The target was CbiX, a cobalamin biosynthesis protein from Sulfurimonas, or possibly one domain of it. Its binding site combined helices and loops rich in acidic side chains with several lysines and a few exposed hydrophobic residues.

Target sequence: MNGYILLSHGSKVKASNDATREVLEKLRVNIENIELAFLELAEPDFEDAVKKLKTAGVSSVTVLPLFLAPGKHVREDVPHLASTCSKKYDIKIEVLDHIGANSAYAKMIEDILLSR

The binder was a 120-residue nanobody, which started as: QGQLVESGGGLVQPGGSLRLSCADAGSNSGILYMGWYRQAPGKERELVARIYKGGITIYADFVKGRFTISRDNAKSTLYLQMNSLKPEDTAMYYCAKLQKIGDDEFKDYWGQGTRVTVSA

This is the structural model for those sequences.
Amino acid sequence: MNGYILLSHGSKVKASNDATREVLEKLRVNIENIELAFLELAEPDFEDAVKKLKTAGVSSVTVLPLFLAPGKHVREDVPHLASTCSKKYDIKIEVLDHIGANSAYAKMIEDILLSR
Amino acid sequence: QGQLVESGGGLVQPGGSLRLSCADAGSNSGILYMGWYRQAPGKERELVARIYKGGITIYADFVKGRFTISRDNAKSTLYLQMNSLKPEDTAMYYCAKLQKIGDDEFKDYWGQGTRVTVSA
């Protein structure tokens, strides 16, 4: 059974974090075993999300970093977090490229601009 | 505000070692993570290492296995063991924590820093 983690940077601005939580709730309509985690400044953190999915019986996790243009240390930290959690909870974790590097991102922008 | 106090900085030769300490006089509860940051003159502050509430650690790429972050919860003290120090490690080193202070409310606390100088 596969689970999913949306990974946000986190923000001191509560409304920003809440906006991301709203995206999660919209996705939960059609995606089971999906969680949101924050690297900084908010809960749940990455380990919290992995633990919750493991408790729900998930055996593998796909992580989508919600970063448009992450800095070098952030790009490197996420695989390390994932590797550590994978070993600790005996769960397979795959980290996708961040959303800003996904070919779907440019298509989404195009669709938004052209659908006025 | 003054609840985090760093110590252990100083002057050291290249290749040397220092152990930084951060005493936390505040509450131990609700800490989501603690970390070490550094700032060299004329540069932006950057993360060195972070330890999350569950014990998972992350390190900046430039650390390359030379530093180890650890926490002694009984003594409310965060450590940074710094080995194989290089001149480019010269900076002011800051301790910081993120702490939950209410329902879905978080506050970051910063120390005043301890200076590390690596030179011949």
């Amino acid at each position: 059974m596969n689970g999913y983690i949306l990974l946000s940077h986190g923000s001191k601005v509560k409304a920003s974090n809440d906006a991301t939580r709203e995206v999660l709730e919209k996705l939960r309509v059609n995606i089971e075993n999906i969680e949101l985690a924050f690297l900084e400044l908010a809960e749940p953190d990455f380990e919290d999300a992995v633990k919750k999915l493991k408790t729900a019986g998930v055996s593998s996790v796909t992580v989508l970093p919600l970063f448009l243009a992450p800095g070098k240390h952030v790009r490197e930290d996420v695989p390390h977090l994932a590797s550590t959690c994978s070993k600790k909870y005996d769960i397979k974790i795959e980290v996708l490229d961040h959303i800003g590097a996904n070919s779907a991102y440019a298509k989404m922008i195009e669709d938004i601009l052209l659908s006025r | 505000q003054g609840q985090l106090v760093e110590s252990g900085g100083g002057l050291v030769q290249p290749g040397g070692s220092l152990r930084l300490s951060c005493a936390d006089a505040g509450s131990n509860s609700g800490i989501l993570y603690m970390g070490w940051y550094r700032q060299a003159p004329g540069k932006e502050r950057e993360l060195v290492a972070r330890i999350y509430k569950g014990g998972i650690t992350i390190y900046a790429d430039f650390v390359k296995g030379r530093f180890t972050i650890s926490r002694d919860n009984a003594k409310s003290t965060l450590y940074l063991q710094m080995n194989s120090l290089k001149p480019e490690d010269t900076a002011m080193y800051y301790c910081a924590k993120l702490q939950k202070i209410g329902d879905d409310e978080f506050k970051d606390y910063w120390g005043q820093g301890t200076r590390v100088t690596v030179s011949a």

Residues are numbered sequentially along each chain, without an antibody numbering scheme. Every structure and binding outcome described here came from computation, and none was measured.

In the starting model, the binder's three recognition loops, CDR1, CDR2 and CDR3, converged on the target loop running from Leu39 to Asp45. CDR2 also lay against the target's helical surface around Asp77 and Leu81, while CDR3 reached target Lys12 and Lys14. This design served as the running best until a variant outranked it.

Trial 1 made Arg50→His in CDR2, and predicted affinity was lower. The arginine had formed a salt bridge with target Glu40. Histidine is shorter and mostly uncharged at neutral pH, so it probably could not maintain that pairing, although the variant could not be placed reliably on the target.

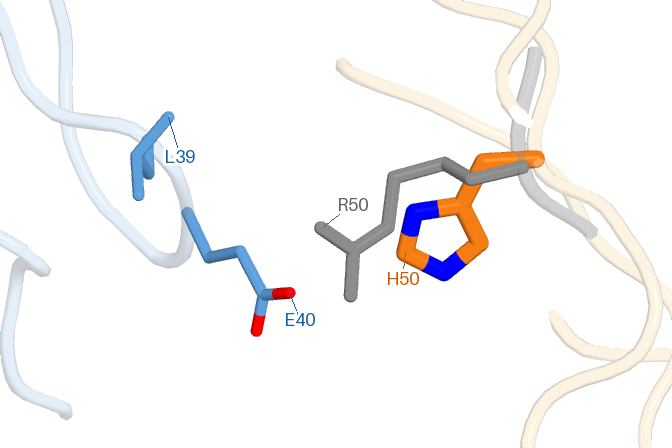
Binder Arg50→His beside target Leu39 and Glu40, with the old side chain in gray, the new one in orange and target residues in blue. These views use one predicted model apiece and draw its polar contacts as dashes; a bond that most other predictions lack is treated as absent in the text.

In trial 2, the CDR2 mutation Ile58→Asn had a negative predicted effect. Isoleucine had rested against target Asp77 and Leu81. The variant's position was uncertain, but a polar amide would plausibly make a poorer neighbor for leucine than a hydrocarbon side chain does.

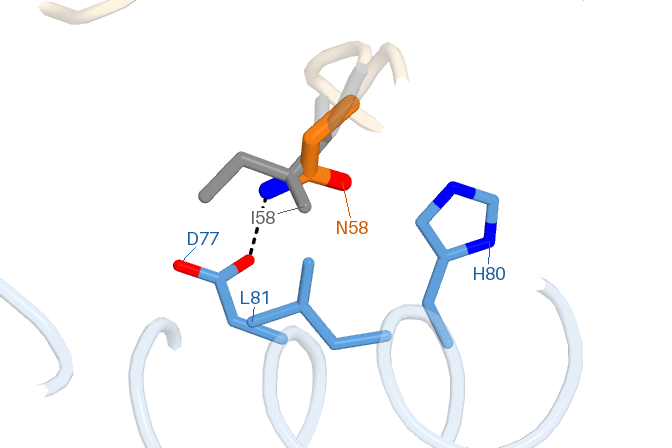
Binder Ile58→Asn with target Asp77, His80 and Leu81.

Trial 3 introduced Tyr33→Met in CDR1, and predicted affinity was far lower. Tyrosine had lain against target Glu40 and hydrogen-bonded to the backbone of target Leu41. No dependable complex emerged, perhaps because methionine offers neither a flat ring nor a hydroxyl.

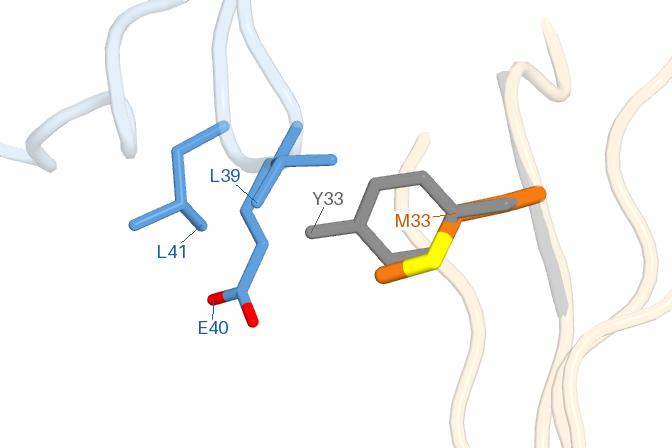
Binder Tyr33→Met, laid onto the earlier design's pose, with target Leu39, Glu40 and Leu41.

With Ile58→Val in trial 4, the predicted effect was strongly negative. Valine keeps isoleucine's branching and hydrophobicity but is one carbon smaller, which suggested that the fit against target Asp77 and Leu81 depended on exact shape. Without a trustworthy pose, the contacts could not explain why valine fared worse than asparagine.

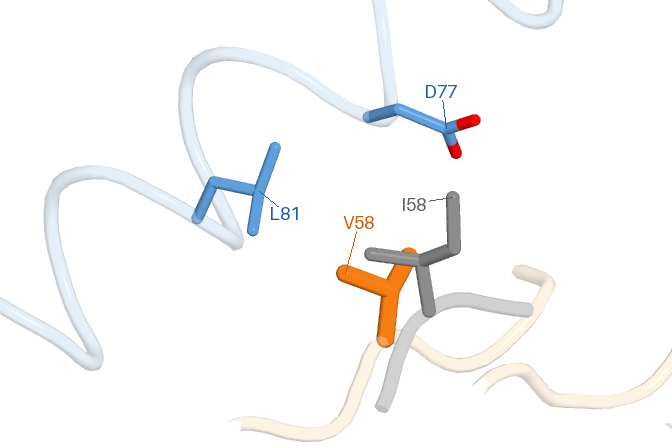
Binder Ile58→Val beside target Asp77 and Leu81.

Trial 5, Tyr33→Ala, gave much lower predicted affinity. A lone methyl group could hardly replace the ring against target Glu40 and could not hydrogen-bond to target Leu41. The variant's binding geometry remained unresolved.

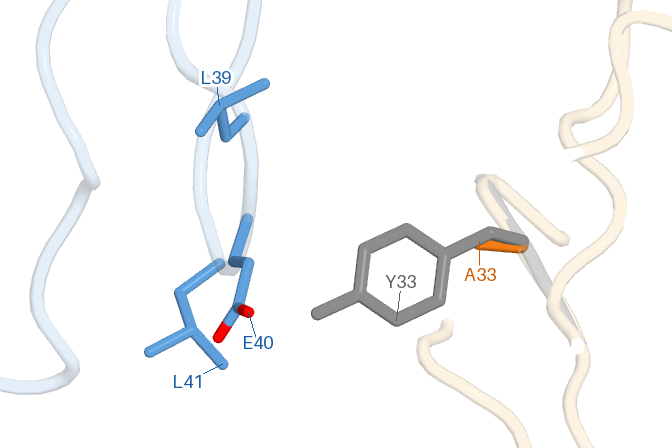
Binder Tyr33→Ala, laid onto the earlier design's pose, near target Leu39, Glu40 and Leu41.

Trial 6 tested Ile56→Arg in CDR2, with a large negative predicted effect. Isoleucine had nestled against target Glu47 and Thr84. A nearby glutamate can make arginine look attractive, but a long, charged side chain needs room and is costly to remove from water. Either cost may have applied here, though there was no reliable structure to check.

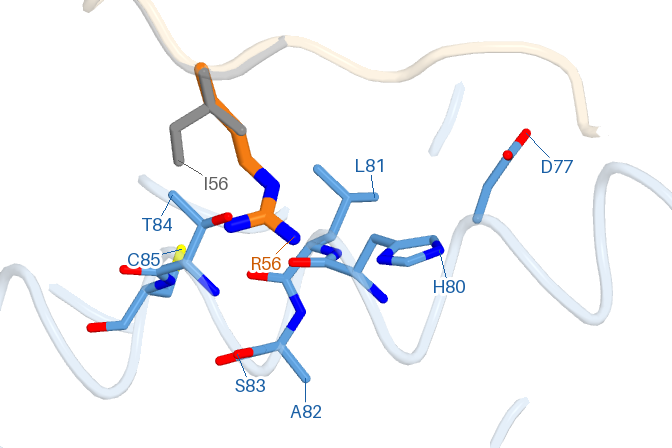
Binder Ile56→Arg, laid onto the earlier design's pose, with target Asp77 and His80 through Cys85.

For Tyr33→Phe in trial 7, predicted affinity was far lower. Phenylalanine retains the ring that had met target Glu40 and lacks only the hydroxyl, yet even this variant could not be positioned with confidence. The comparison pointed to the hydrogen bond with the backbone of target Leu41 as an important part of tyrosine's contribution.

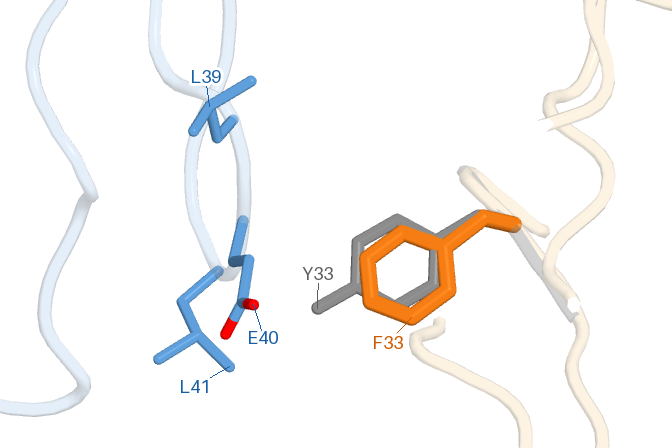
Binder Tyr33→Phe, laid onto the earlier design's pose, beside target Leu39, Glu40 and Leu41.

The predicted effect of Tyr33→Arg, in trial 8, was strongly negative. Arginine can donate hydrogen bonds and might have paired with target Glu40, but no convincing arrangement appeared. A flexible, charged donor apparently could not stand in for a hydroxyl held on a rigid ring.

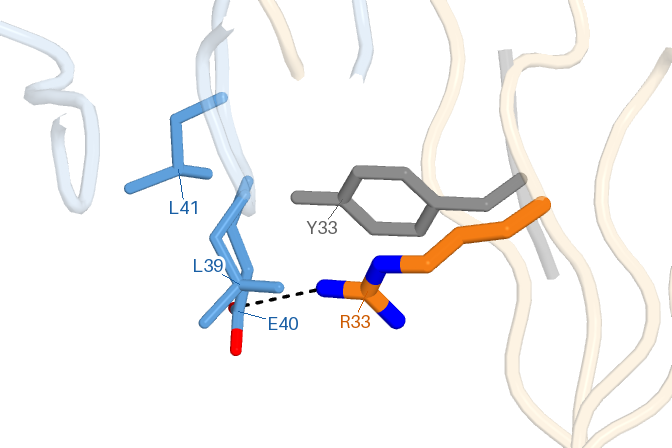
Binder Tyr33→Arg with target Leu39, Glu40 and Leu41.

Trial 9 made Lys53→Asn in CDR2, and predicted affinity was much lower. Lysine had formed salt bridges with target Asp45 and Asp48. The new contacts were uncertain, but a short, neutral asparagine presumably lacked both the reach and the charge for this acidic patch.

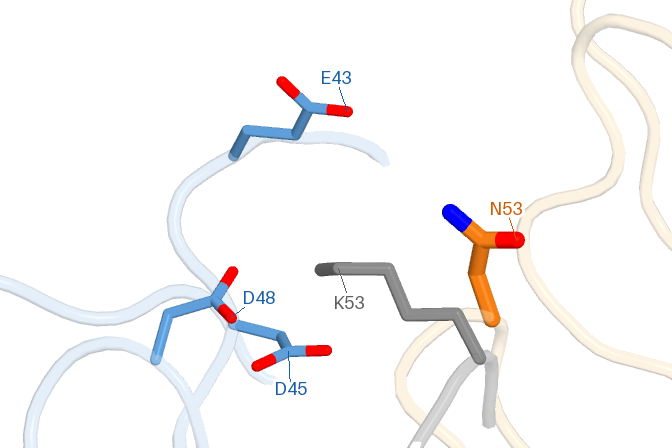
Binder Lys53→Asn near target Glu43, Asp45 and Asp48.

In trial 10, Arg50→Ser had a large negative predicted effect. Serine cannot form arginine's salt bridge with target Glu40, and the variant had no well-defined placement. Together with the histidine result, this suggested a need for a long, positive side chain. The starting design was still the running best.

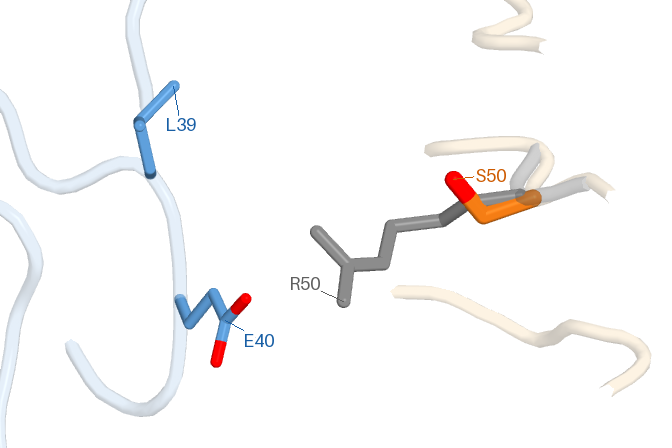
Binder Arg50→Ser, laid onto the earlier design's pose, with target Leu39 and Glu40.

Trial 11 introduced Phe106→Val in CDR3, and predicted affinity was higher. Phenylalanine had pressed against target Ala42 and Glu43, whereas valine only grazed target Leu41. Binder Asp104 also lost its salt bridge with target Arg21. These contacts did not explain the gain, though a smaller side chain may have let CDR3 settle more comfortably. The variant became the running best.

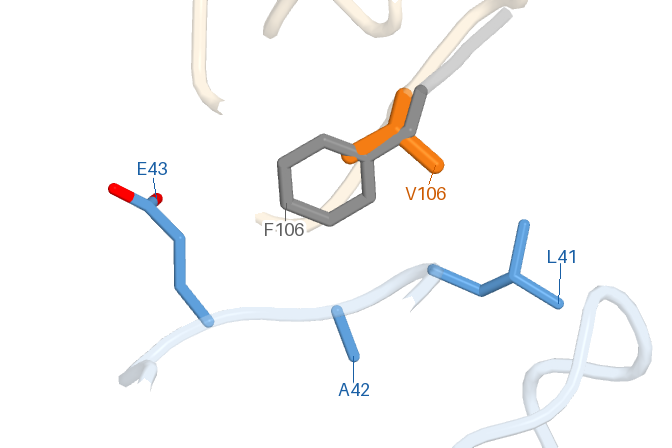
Binder Phe106→Val beside target Leu41, Ala42 and Glu43.

Trial 12 repeated Lys53→Asn, now alongside binder Val106, and the predicted effect was again strongly negative. The mutation removed the charge that had paired with target Asp45 and Asp48, and the pose was once more unreliable. The change in CDR3 had apparently not made those salt bridges dispensable.

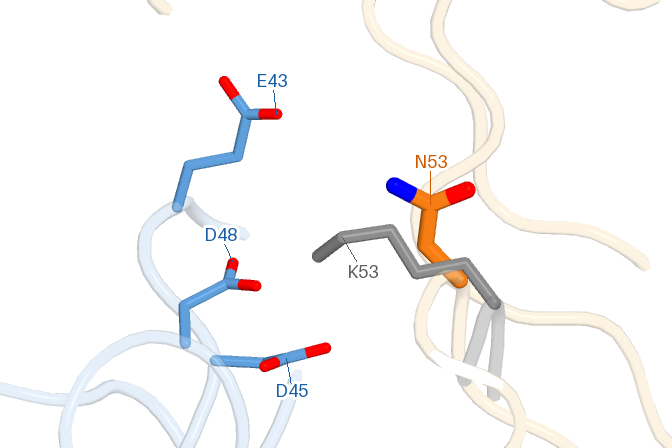
Binder Lys53→Asn with target Glu43, Asp45 and Asp48.

With Asp108→Glu in CDR3, trial 13 had a positive predicted effect. Aspartate had formed a salt bridge with target Lys12, while glutamate instead leaned on target Leu41. Elsewhere, binder Tyr52 lost its contact with target Leu81. Glutamate's extra methylene may have supplied useful reach toward Leu41 while preserving a negative charge near the target's lysines. The mutation joined Val106 in the running best.

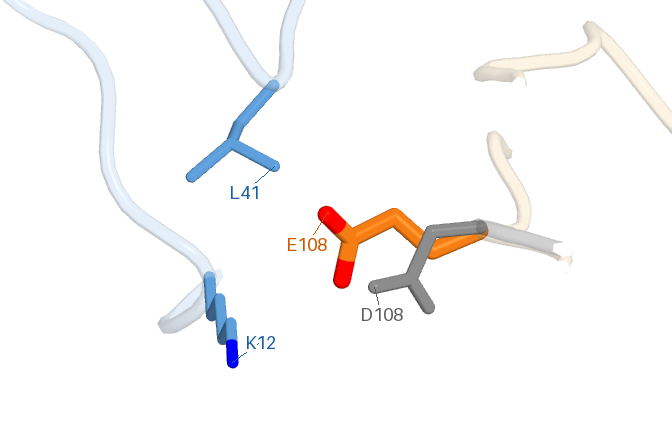
Binder Asp108→Glu near target Lys12 and Leu41.

Trial 14 tested Ile58→His, and predicted affinity was far lower. A flat, polar ring replaced the branched hydrocarbon that had met target Asp77 and Leu81, leaving the complex poorly defined. As with asparagine and valine, the likely lesson was that this spot suited isoleucine's particular combination of size, shape and hydrophobicity.

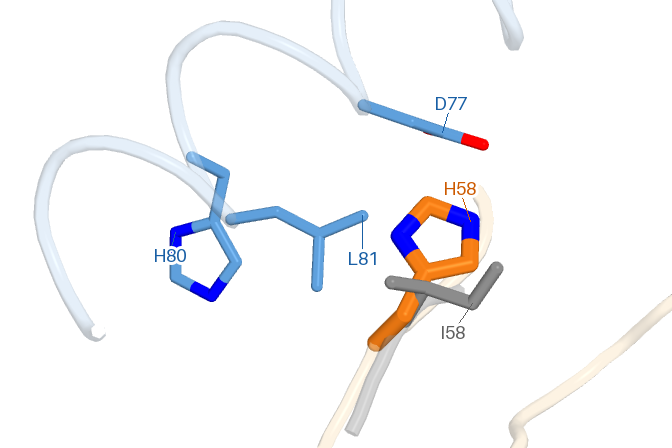
Binder Ile58→His beside target Asp77, His80 and Leu81.

In trial 15, Glu108→Tyr gave much lower predicted affinity. Glutamate's packing against target Leu41 gave way to a glancing contact with target Glu40. Binder Tyr33 and Tyr52 lost their hydrogen bonds to the backbone of target Leu41 and Leu39, respectively, and binder Arg50 no longer packed against target Glu40. Binder Tyr52 regained target Leu81 and binder Lys53 paired with target Glu43, but these gains did not compensate. The bulky ring seemed to have disturbed the wider grip on the target loop, and Glu108 was kept.

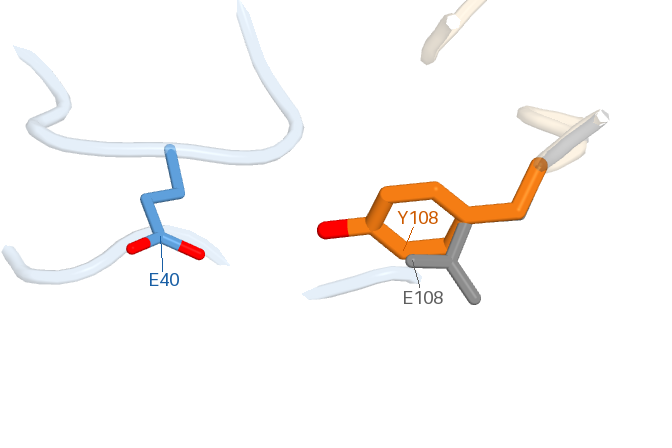
Binder Glu108→Tyr near target Glu40, with the old binder laid onto the new pose.

Trial 16 made Gly54→Glu in CDR2, with a strongly negative predicted effect. In the running best, glycine had only brushed target Glu47 and Lys88. Glutamate packed against target Lys51 and formed a salt bridge with it, while its backbone hydrogen-bonded to target Lys88. Binder Asp61, in the framework, also gained a salt bridge with target Lys72. However, the new carboxylate sat close to target Glu47 and Asp48, and that repulsion may have outweighed the added contacts.

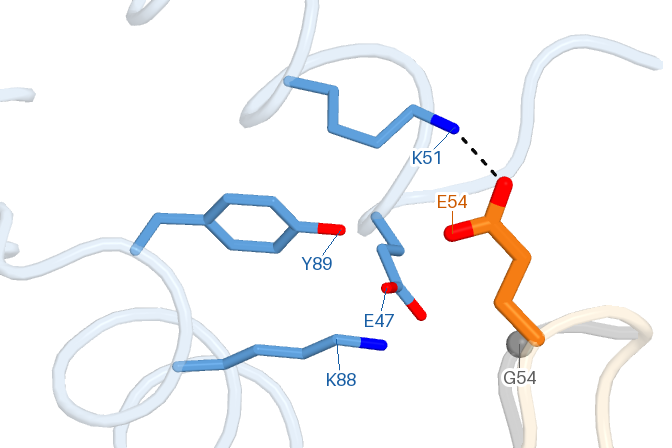
Binder Gly54→Glu with target Glu47, Lys51, Lys88 and Tyr89.

For Gly54→Arg in trial 17, predicted affinity was lower. Arginine lay against target Glu47, paired with target Asp48 and made the backbone hydrogen bond to target Lys88, but it also approached the like charge of target Lys51. Binder Lys53 meanwhile exchanged its salt bridge with target Asp45 for one with Glu43. Either charge at position 54 thus met some repulsion on this mixed surface. Glycine, which was retained, may also have allowed a backbone shape that larger residues resist.

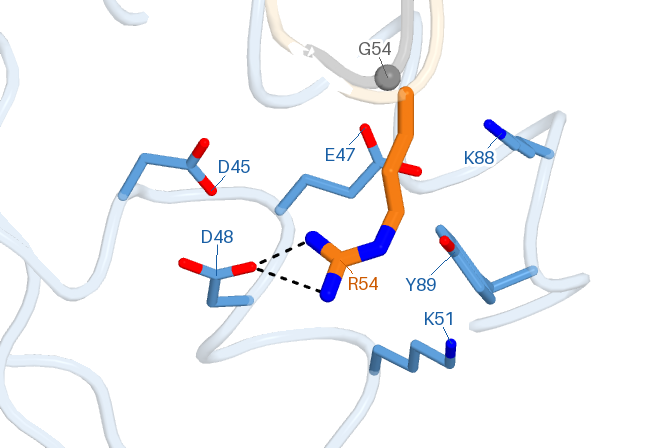
Binder Gly54→Arg near target Asp45, Glu47, Asp48, Lys51, Lys88 and Tyr89.

Trial 18 introduced Leu98→Val in CDR3, and the predicted effect was positive. Both side chains rested on target Leu41, and the contact changes lay elsewhere. Binder Leu32 gained packing against target Ala42, binder Lys53 added a salt bridge with target Glu43, and binder Tyr52 traded contact with target Asp45 for Leu81. The shorter side chain may have let the neighboring loops seat better, and the mutation was carried forward.

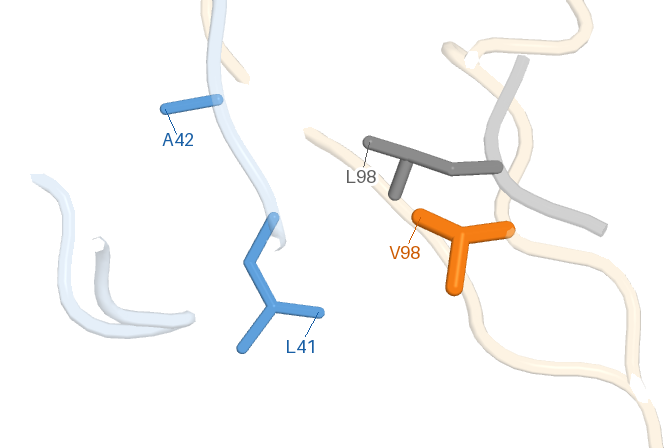
Binder Leu98→Val beside target Leu41 and Ala42.

The best design overall carried Leu98→Val/Phe106→Val/Asp108→Glu, all in CDR3. Its predicted affinity was far higher than that of the start, and its interface was modelled with confidence. All three new side chains packed against target Leu41. In this final model, binder Glu108 also lay against target Lys12 and formed a salt bridge with it, a pairing not seen when the mutation was introduced.

Final sequence: QGQLVESGGGLVQPGGSLRLSCADAGSNSGILYMGWYRQAPGKERELVARIYKGGITIYADFVKGRFTISRDNAKSTLYLQMNSLKPEDTAMYYCAKVQKIGDDEVKEYWGQGTRVTVSA

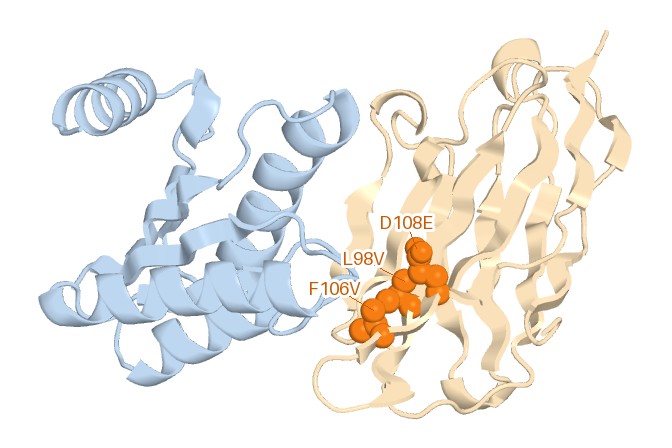
The whole final complex, with the target in pale blue, the binder in pale orange and the side chains that differ from the start as orange spheres.

Taken together, the predictions favored a binder that met the target's acidic loop with precise hydrogen bonds and long, positive side chains. That meant tyrosine at binder position 33 for the backbone of target Leu41, arginine at 50 for target Glu40, and lysine at 53 for target Glu43, Asp45 and Asp48. Against the target's helices, they favored isoleucine at binder positions 56 and 58 and glycine at 54. Binder Leu32, Tyr52 and Lys100 also contacted the target loop, but no mutation tested them. In CDR3, the preference was for compact valines at 98 and 106 around target Leu41, and for a glutamate at 108 able to reach both that leucine and target Lys12.

The predictions argued against removing the hydroxyl at binder position 33, losing the charge at 50 or 53, reshaping the isoleucine at 58, adding charged bulk at 54 or 56, and placing a large ring at 108.